Designing a nanobody against a HicA family toxin

The target is a HicA family toxin of a type II toxin-antitoxin system.

Target sequence: MKVKKVKSVKDLLEANGWKYSRTKGDHAIYRKEGAPRSIPIPGKDNDEVAIGTLMSILRQAGLKESDFDKI

Starting nanobody, numbered sequentially along the chain: QVQLVETGGGLVQPGGSLRLSCTASGFLSHYYNATWYRQAPGKQRELVAVIRTSDGRTNYTDSVRGRFTISRDNTKNMVYLQMNSLKPEDTAVYYCNVSVSASWGQGTQVTVSS

The predicted pose of the binder on its target:
Amino acid sequence: MKVKKVKSVKDLLEANGWKYSRTKGDHAIYRKEGAPRSIPIPGKDNDEVAIGTLMSILRQAGLKESDFDKI
Amino acid sequence: QVQLVETGGGLVQPGGSLRLSCTASGFLSHYYNATWYRQAPGKQRELVAVIRTSDGRTNYTDSVRGRFTISRDNTKNMVYLQMNSLKPEDTAVYYCNVSVSASWGQGTQVTVSS
Repeated sequence: MKVKKVKSVKDLLEANGWKYSRTKGDHAIYRKEGAPRSIPIPGKDNDEVAIGTLMSILRQAGLKESDFDKI
Repeated sequence: QVQLVETGGGLVQPGGSLRLSCTASGFLSHYYNATWYRQAPGKQRELVAVIRTSDGRTNYTDSVRGRFTISRDNTKNMVYLQMNSLKPEDTAVYYCNVSVSASWGQGTQVTVSS
């Protein structure tokens, strides 16, 4: 799995209908109408995302690593 | 503080075209992504298109790919949605947004009716 920056993860979510809703602490909270839960993204745009965190975000969003290739 | 104003909606026949415009005031950064969403009566608001302003890359929901084009004019702080080959299924209120805004504009109604 390739290393991704926080900004790239936000871009992926936005390309798939997720919308920034608010900031809670150091987490950006993303929501999508129809999704039962929000997705918190920790860190600043230039931070690298830990692989476990990236896998969790992708699972919550219903996305795969290959979806980065579509944006 | 970001205010979003959508314009350009209207009534068109199937196969017709419309160009929607979005003004985002109160925000001058050029690093935001811009997005069009739509909401049909009784349905949830859904993504239509996104443009990443840093490099201009675009993505579209499958139902509009090849028919709609999102674009941006940085000199005017304008975001556009060119809608071609319109279908009745495209009937909705269209909303723009930007990556740093949690609020919504009033939207612009698009009606495609035979």

All structures and rankings here are computed predictions about the interface, and none has been tested by experiment.

The first variant, Y32→W + N33→L + T53→I, ranks lower than the starting design. The substitutions make the binder's CDR1 and CDR2 loops more hydrophobic, but neither sequence docks convincingly, so there are no reliable contacts to explain the difference. The starting design is retained.

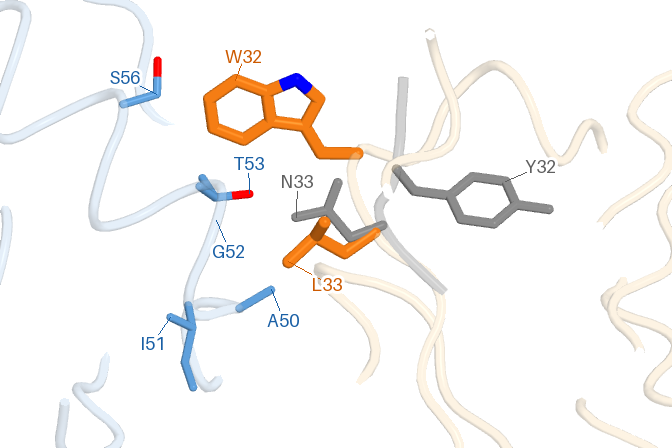
N33→L + Y32→W, with the old binder laid onto the new pose, showing old side chains in gray, new ones in orange and target residues A50, I51, G52, T53 and S56 in blue. Each close-up shows one of several predicted models, with close polar atoms joined by dashes; the description keeps to bonds found in a majority of the models.

The variant N33→L + V100→R + S101→N ranks far higher than the starting design. A definite pose emerges, with binder L33 resting against the target's helical residues E14 and A15. In CDR3, R100 forms salt bridges with target D11 and E14, lies against K10 and E14, and makes a backbone hydrogen bond to E14. Binder N101 adds a backbone hydrogen bond to target K19, in a strand.

Pairing with these acids plausibly outweighs the arginine's proximity to the positive target residues K7 and K10, although no single substitution can be given the credit. All three are carried forward as the best design so far.

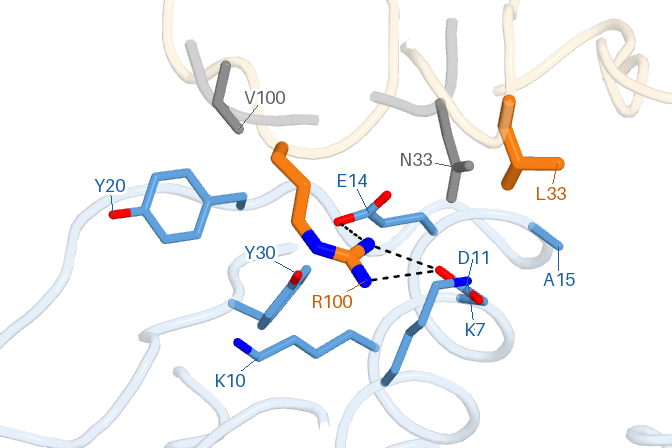
V100→R + N33→L beside target K7, K10, D11, E14 and A15.

Adding Y32→W + R57→D + N59→Q gives a variant that ranks far lower. Binder Y32 had touched target D11 and binder R57 target I71, while N59 had no consistent partner. Now the pose becomes uncertain, perhaps because of the larger ring or the reversed charge.

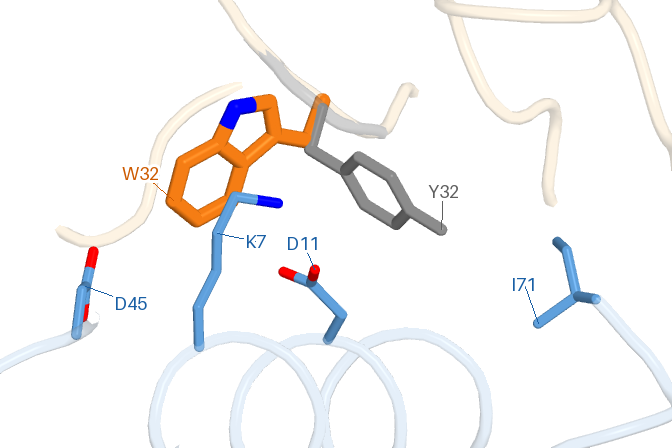
Y32→W laid onto the earlier pose, with target K7, D11, D45 and I71.

With L33→K + N101→R + A102→K, the design ranks much lower. Binder A102 had nestled against target Y20 and S21 and, like N101, made a backbone hydrogen bond to target K19. No dependable pose remains. Long, positive side chains may crowd this strand or be repelled by K19, and the leucine's packing on the helix is sacrificed too.

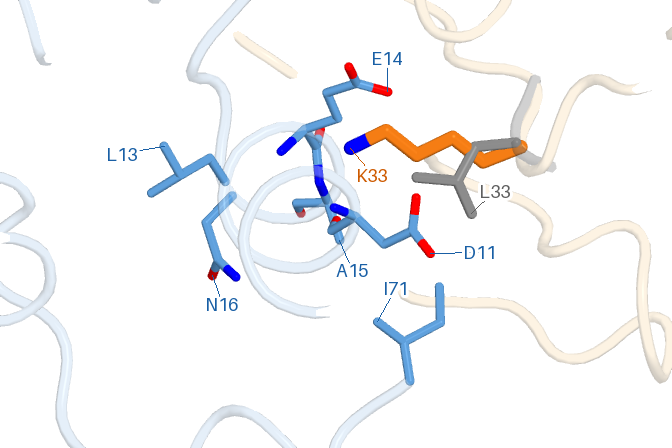
L33→K laid onto the earlier pose, with target D11, E14, A15 and N16.

The single substitution L33→S also ranks far lower. Replacing the leucine that covered target E14 and A15 is enough to leave the docking unresolved. Serine is probably too small and polar to cover that patch of helix.

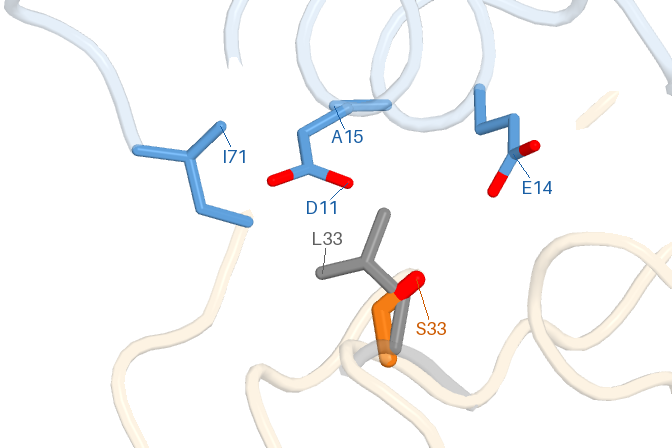
L33→S laid onto the earlier pose, with target D11, E14, A15 and I71.

Next, Y32→L + V50→I + R100→S ranks far below the best design so far. It alters the binder's contacts with target D11 at position 32 and I71 at position 50, and yields no trustworthy pose. Serine cannot replace the arginine's salt bridges, a likely cause that this variant does not isolate.

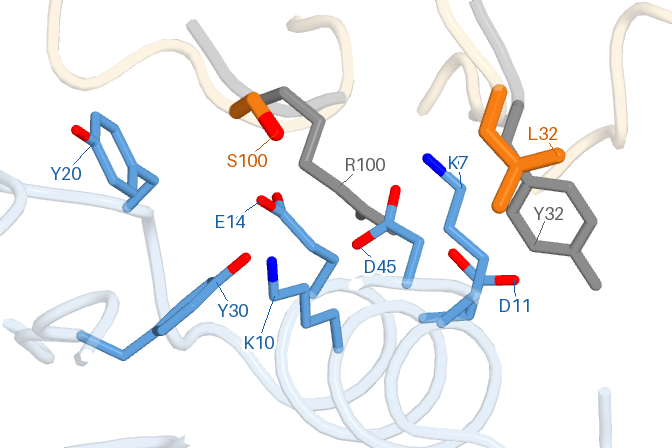
R100→S + Y32→L with target K7, K10, D11 and E14.

On its own, R100→H ranks much lower. The histidine still touches target K10, keeps the backbone hydrogen bond to E14, and hydrogen-bonds to D11 and Y30, but both salt bridges are gone. Elsewhere, binder N97 and V98 gain contacts with target K19, while binder R45 loses its bonds to target E33 and binder S99 its bond to target E14. A shorter, mostly neutral side chain appears to be a poor replacement beside the two acids.

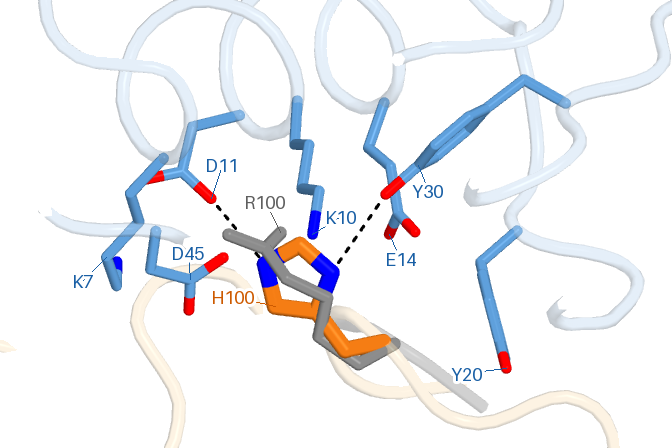
R100→H among target K10, D11, E14 and Y30.

The combination R100→Y + A102→L + S103→N ranks far lower. It removes the charge facing target D11 and E14, enlarges the residue against Y20 and S21, and replaces a serine that only grazed K19. The binder can no longer be placed reliably, and either of the first two changes could be responsible.

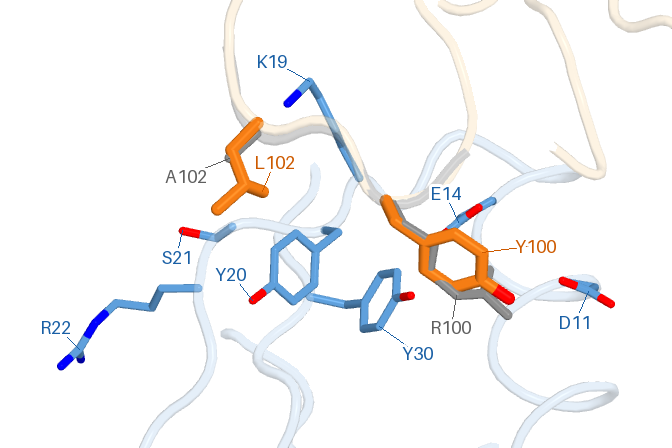
R100→Y + A102→L laid onto the earlier pose, with target D11, E14, K19, Y20 and S21.

For R57→S + R100→V + N101→S, the rank is again much lower. CDR3 returns to its starting sequence, the arginine against target I71 is removed, and the pose is once more uncertain. Binder L33 is still present, so it seems unable to secure the interface alone.

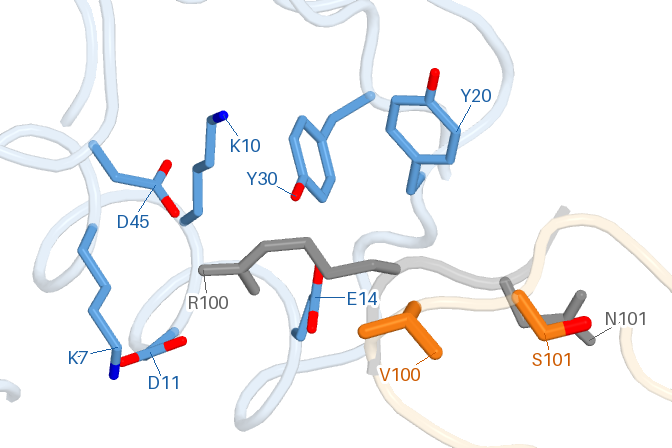
R100→V + N101→S laid onto the earlier pose, with target K10, D11, E14 and Y20.

The variant Y32→V + R52→F + R57→G ranks far lower. It takes away the ring against target D11 and both CDR2 arginines near target I71, of which R52 made only a glancing contact. With no convincing pose to inspect, the effects cannot be separated.

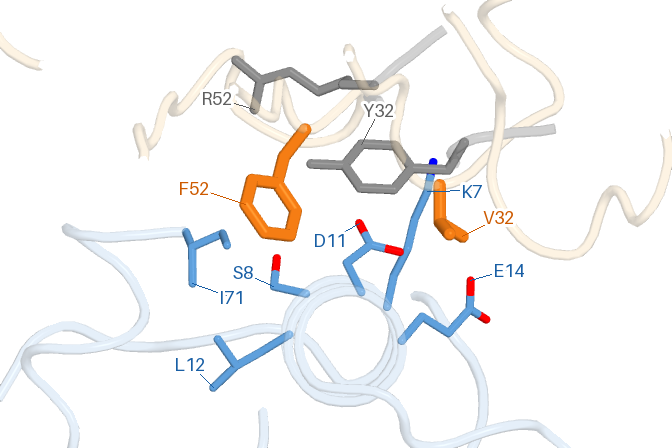
Y32→V + R52→F with target K7, D11, E14 and I71.

Made alone, R52→I ranks higher. Where the arginine only brushed target I71, the isoleucine packs against it, and this pairing of hydrophobic side chains probably accounts for the gain. Binder V50 shifts its contact from target I71 to A15, and binder S99 gives up its hydrogen bond to target E14. The substitution joins the best design so far, in which binder R57 and R100 hydrogen-bond to the target backbone at I71 and K7, respectively.

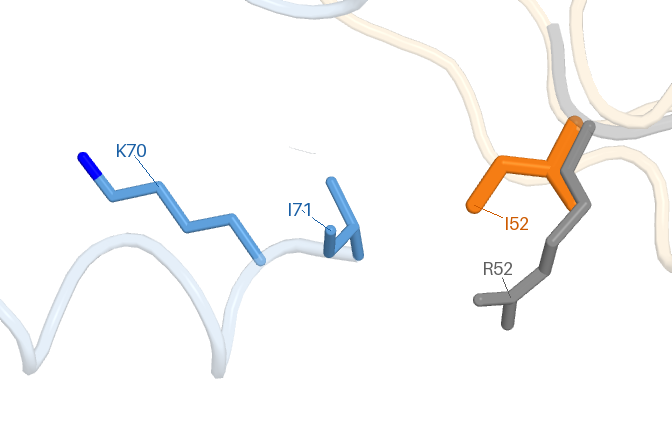
R52→I beside target K70 and I71.

Against this design, N97→Y ranks far lower. The asparagine scarcely reached target K19, whereas the tyrosine lies against E14 and K19 and hydrogen-bonds to E14 and the Y20 backbone. Binder Y37 also gains contacts with target G17. However, binder I52 leaves target I71, binder A102 leaves target S21, and binder R100 loses its bond to the target's K7 backbone. The large ring may win its contacts by displacing more useful ones.

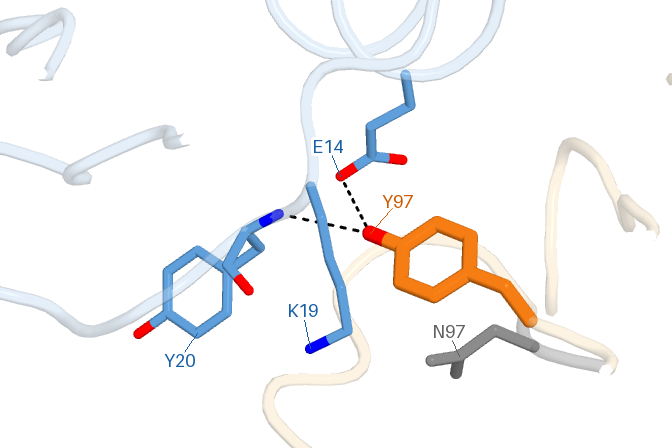
N97→Y beside target E14, K19 and Y20.

Tested by itself, R100→Y ranks much lower. The salt bridges to target D11 and E14 cannot form, and the docking becomes uncertain. Bulk and a hydroxyl group apparently do not make up for the missing charge.

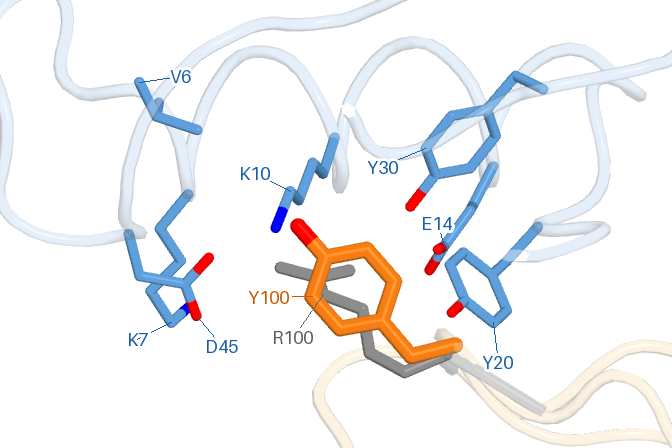
R100→Y laid onto the earlier pose, with target K7, K10, E14 and Y30.

With Y32→H + L33→K + R57→Q, the design ranks far lower. The original residues met target D11, E14, A15 and the I71 backbone, and their replacements give no settled pose. Lysine at position 33 may be disfavored because, like serine, it puts a polar group where leucine packed, but it has only been tried alongside other changes.

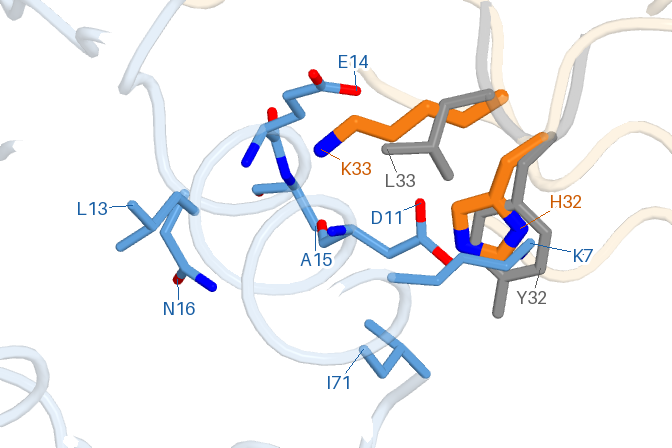
Y32→H + L33→K laid onto the earlier pose, with target D11, E14, A15 and I71.

The substitution Y32→F ranks lower. The ring still rests on target D11 and now also touches I71. Farther away, binder R45 loses its salt bridge and backbone hydrogen bond to target E33, and binder L47 loses contact with target N16. The local contacts do not explain why removing a hydroxyl group has this effect.

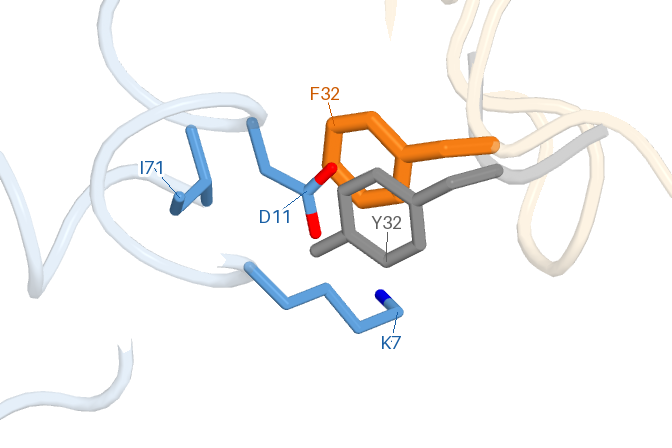
Y32→F beside target K7, D11 and I71.

The variant R100→Q ranks far below the best design so far. Glutamine is flexible and can donate hydrogen bonds, but it cannot form the arginine's salt bridges with target D11 and E14, and no reliable pose results. Together with histidine and tyrosine, it suggests that this position needs positive charge, long reach or both.

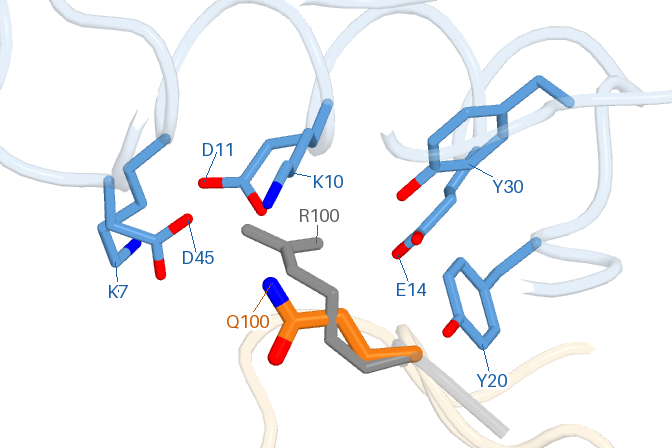
R100→Q laid onto the earlier pose, with target K7, K10, D11 and E14.

In isolation, R57→S ranks much lower. The arginine had hydrogen-bonded to the backbone of target I71, while serine finds no lasting partner. Binder R100 exchanges its salt bridge with target E14 for one with D45, and binder R45 loses its bridge to target E33. New contacts from binder N97 and V98 to target K19 do not compensate. R57 may therefore help hold the whole binder in register.

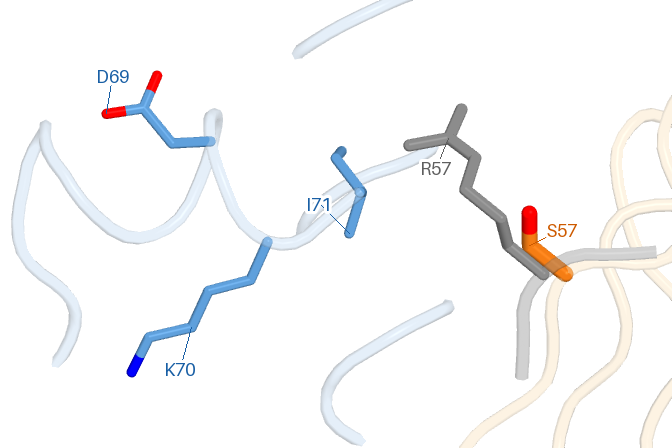
R57→S near target D69, K70 and I71.

The best design overall carries N33→L + R52→I + V100→R + S101→N. It ranks far higher than the start, and its interface is predicted with confidence.

Final sequence: QVQLVETGGGLVQPGGSLRLSCTASGFLSHYYLATWYRQAPGKQRELVAVIITSDGRTNYTDSVRGRFTISRDNTKNMVYLQMNSLKPEDTAVYYCNVSRNASWGQGTQVTVSS

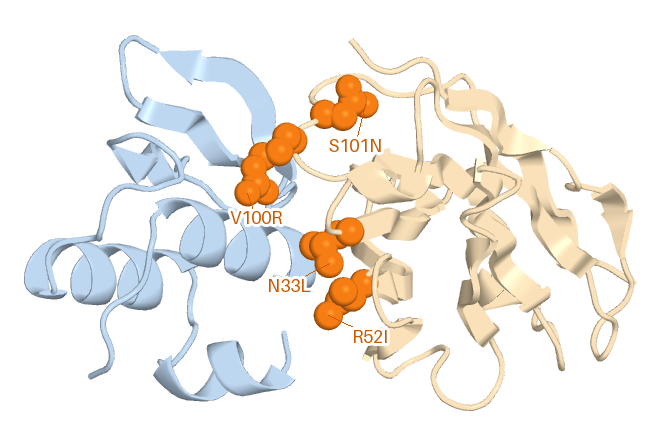
The final complex, with the target in pale blue, the binder in pale orange and the side chains that differ from the start as orange spheres.

The predictions favor a binder that spans the target's helix around D11 to A15 and the strand at K19 to S21, while also reaching I71. The clearest preference is for arginine at binder position 100, paired with target D11 and E14. Around it, they favor hydrophobic leucine at 33 against the helix, tyrosine over phenylalanine at 32, isoleucine at 52 against target I71, and arginine at 57 to reach that residue's backbone.

Binder N101 and A102 supply backbone hydrogen bonds to target K19. In the framework, R45 pairs with target E33, L47 covers target N16 and G17, and W104 rests on target K19, although none of these positions was varied alone. The predictions argue against neutral residues at 100, polar ones at 33, short ones at 57 and a bulky ring at 97, even when the substitution brings new contacts.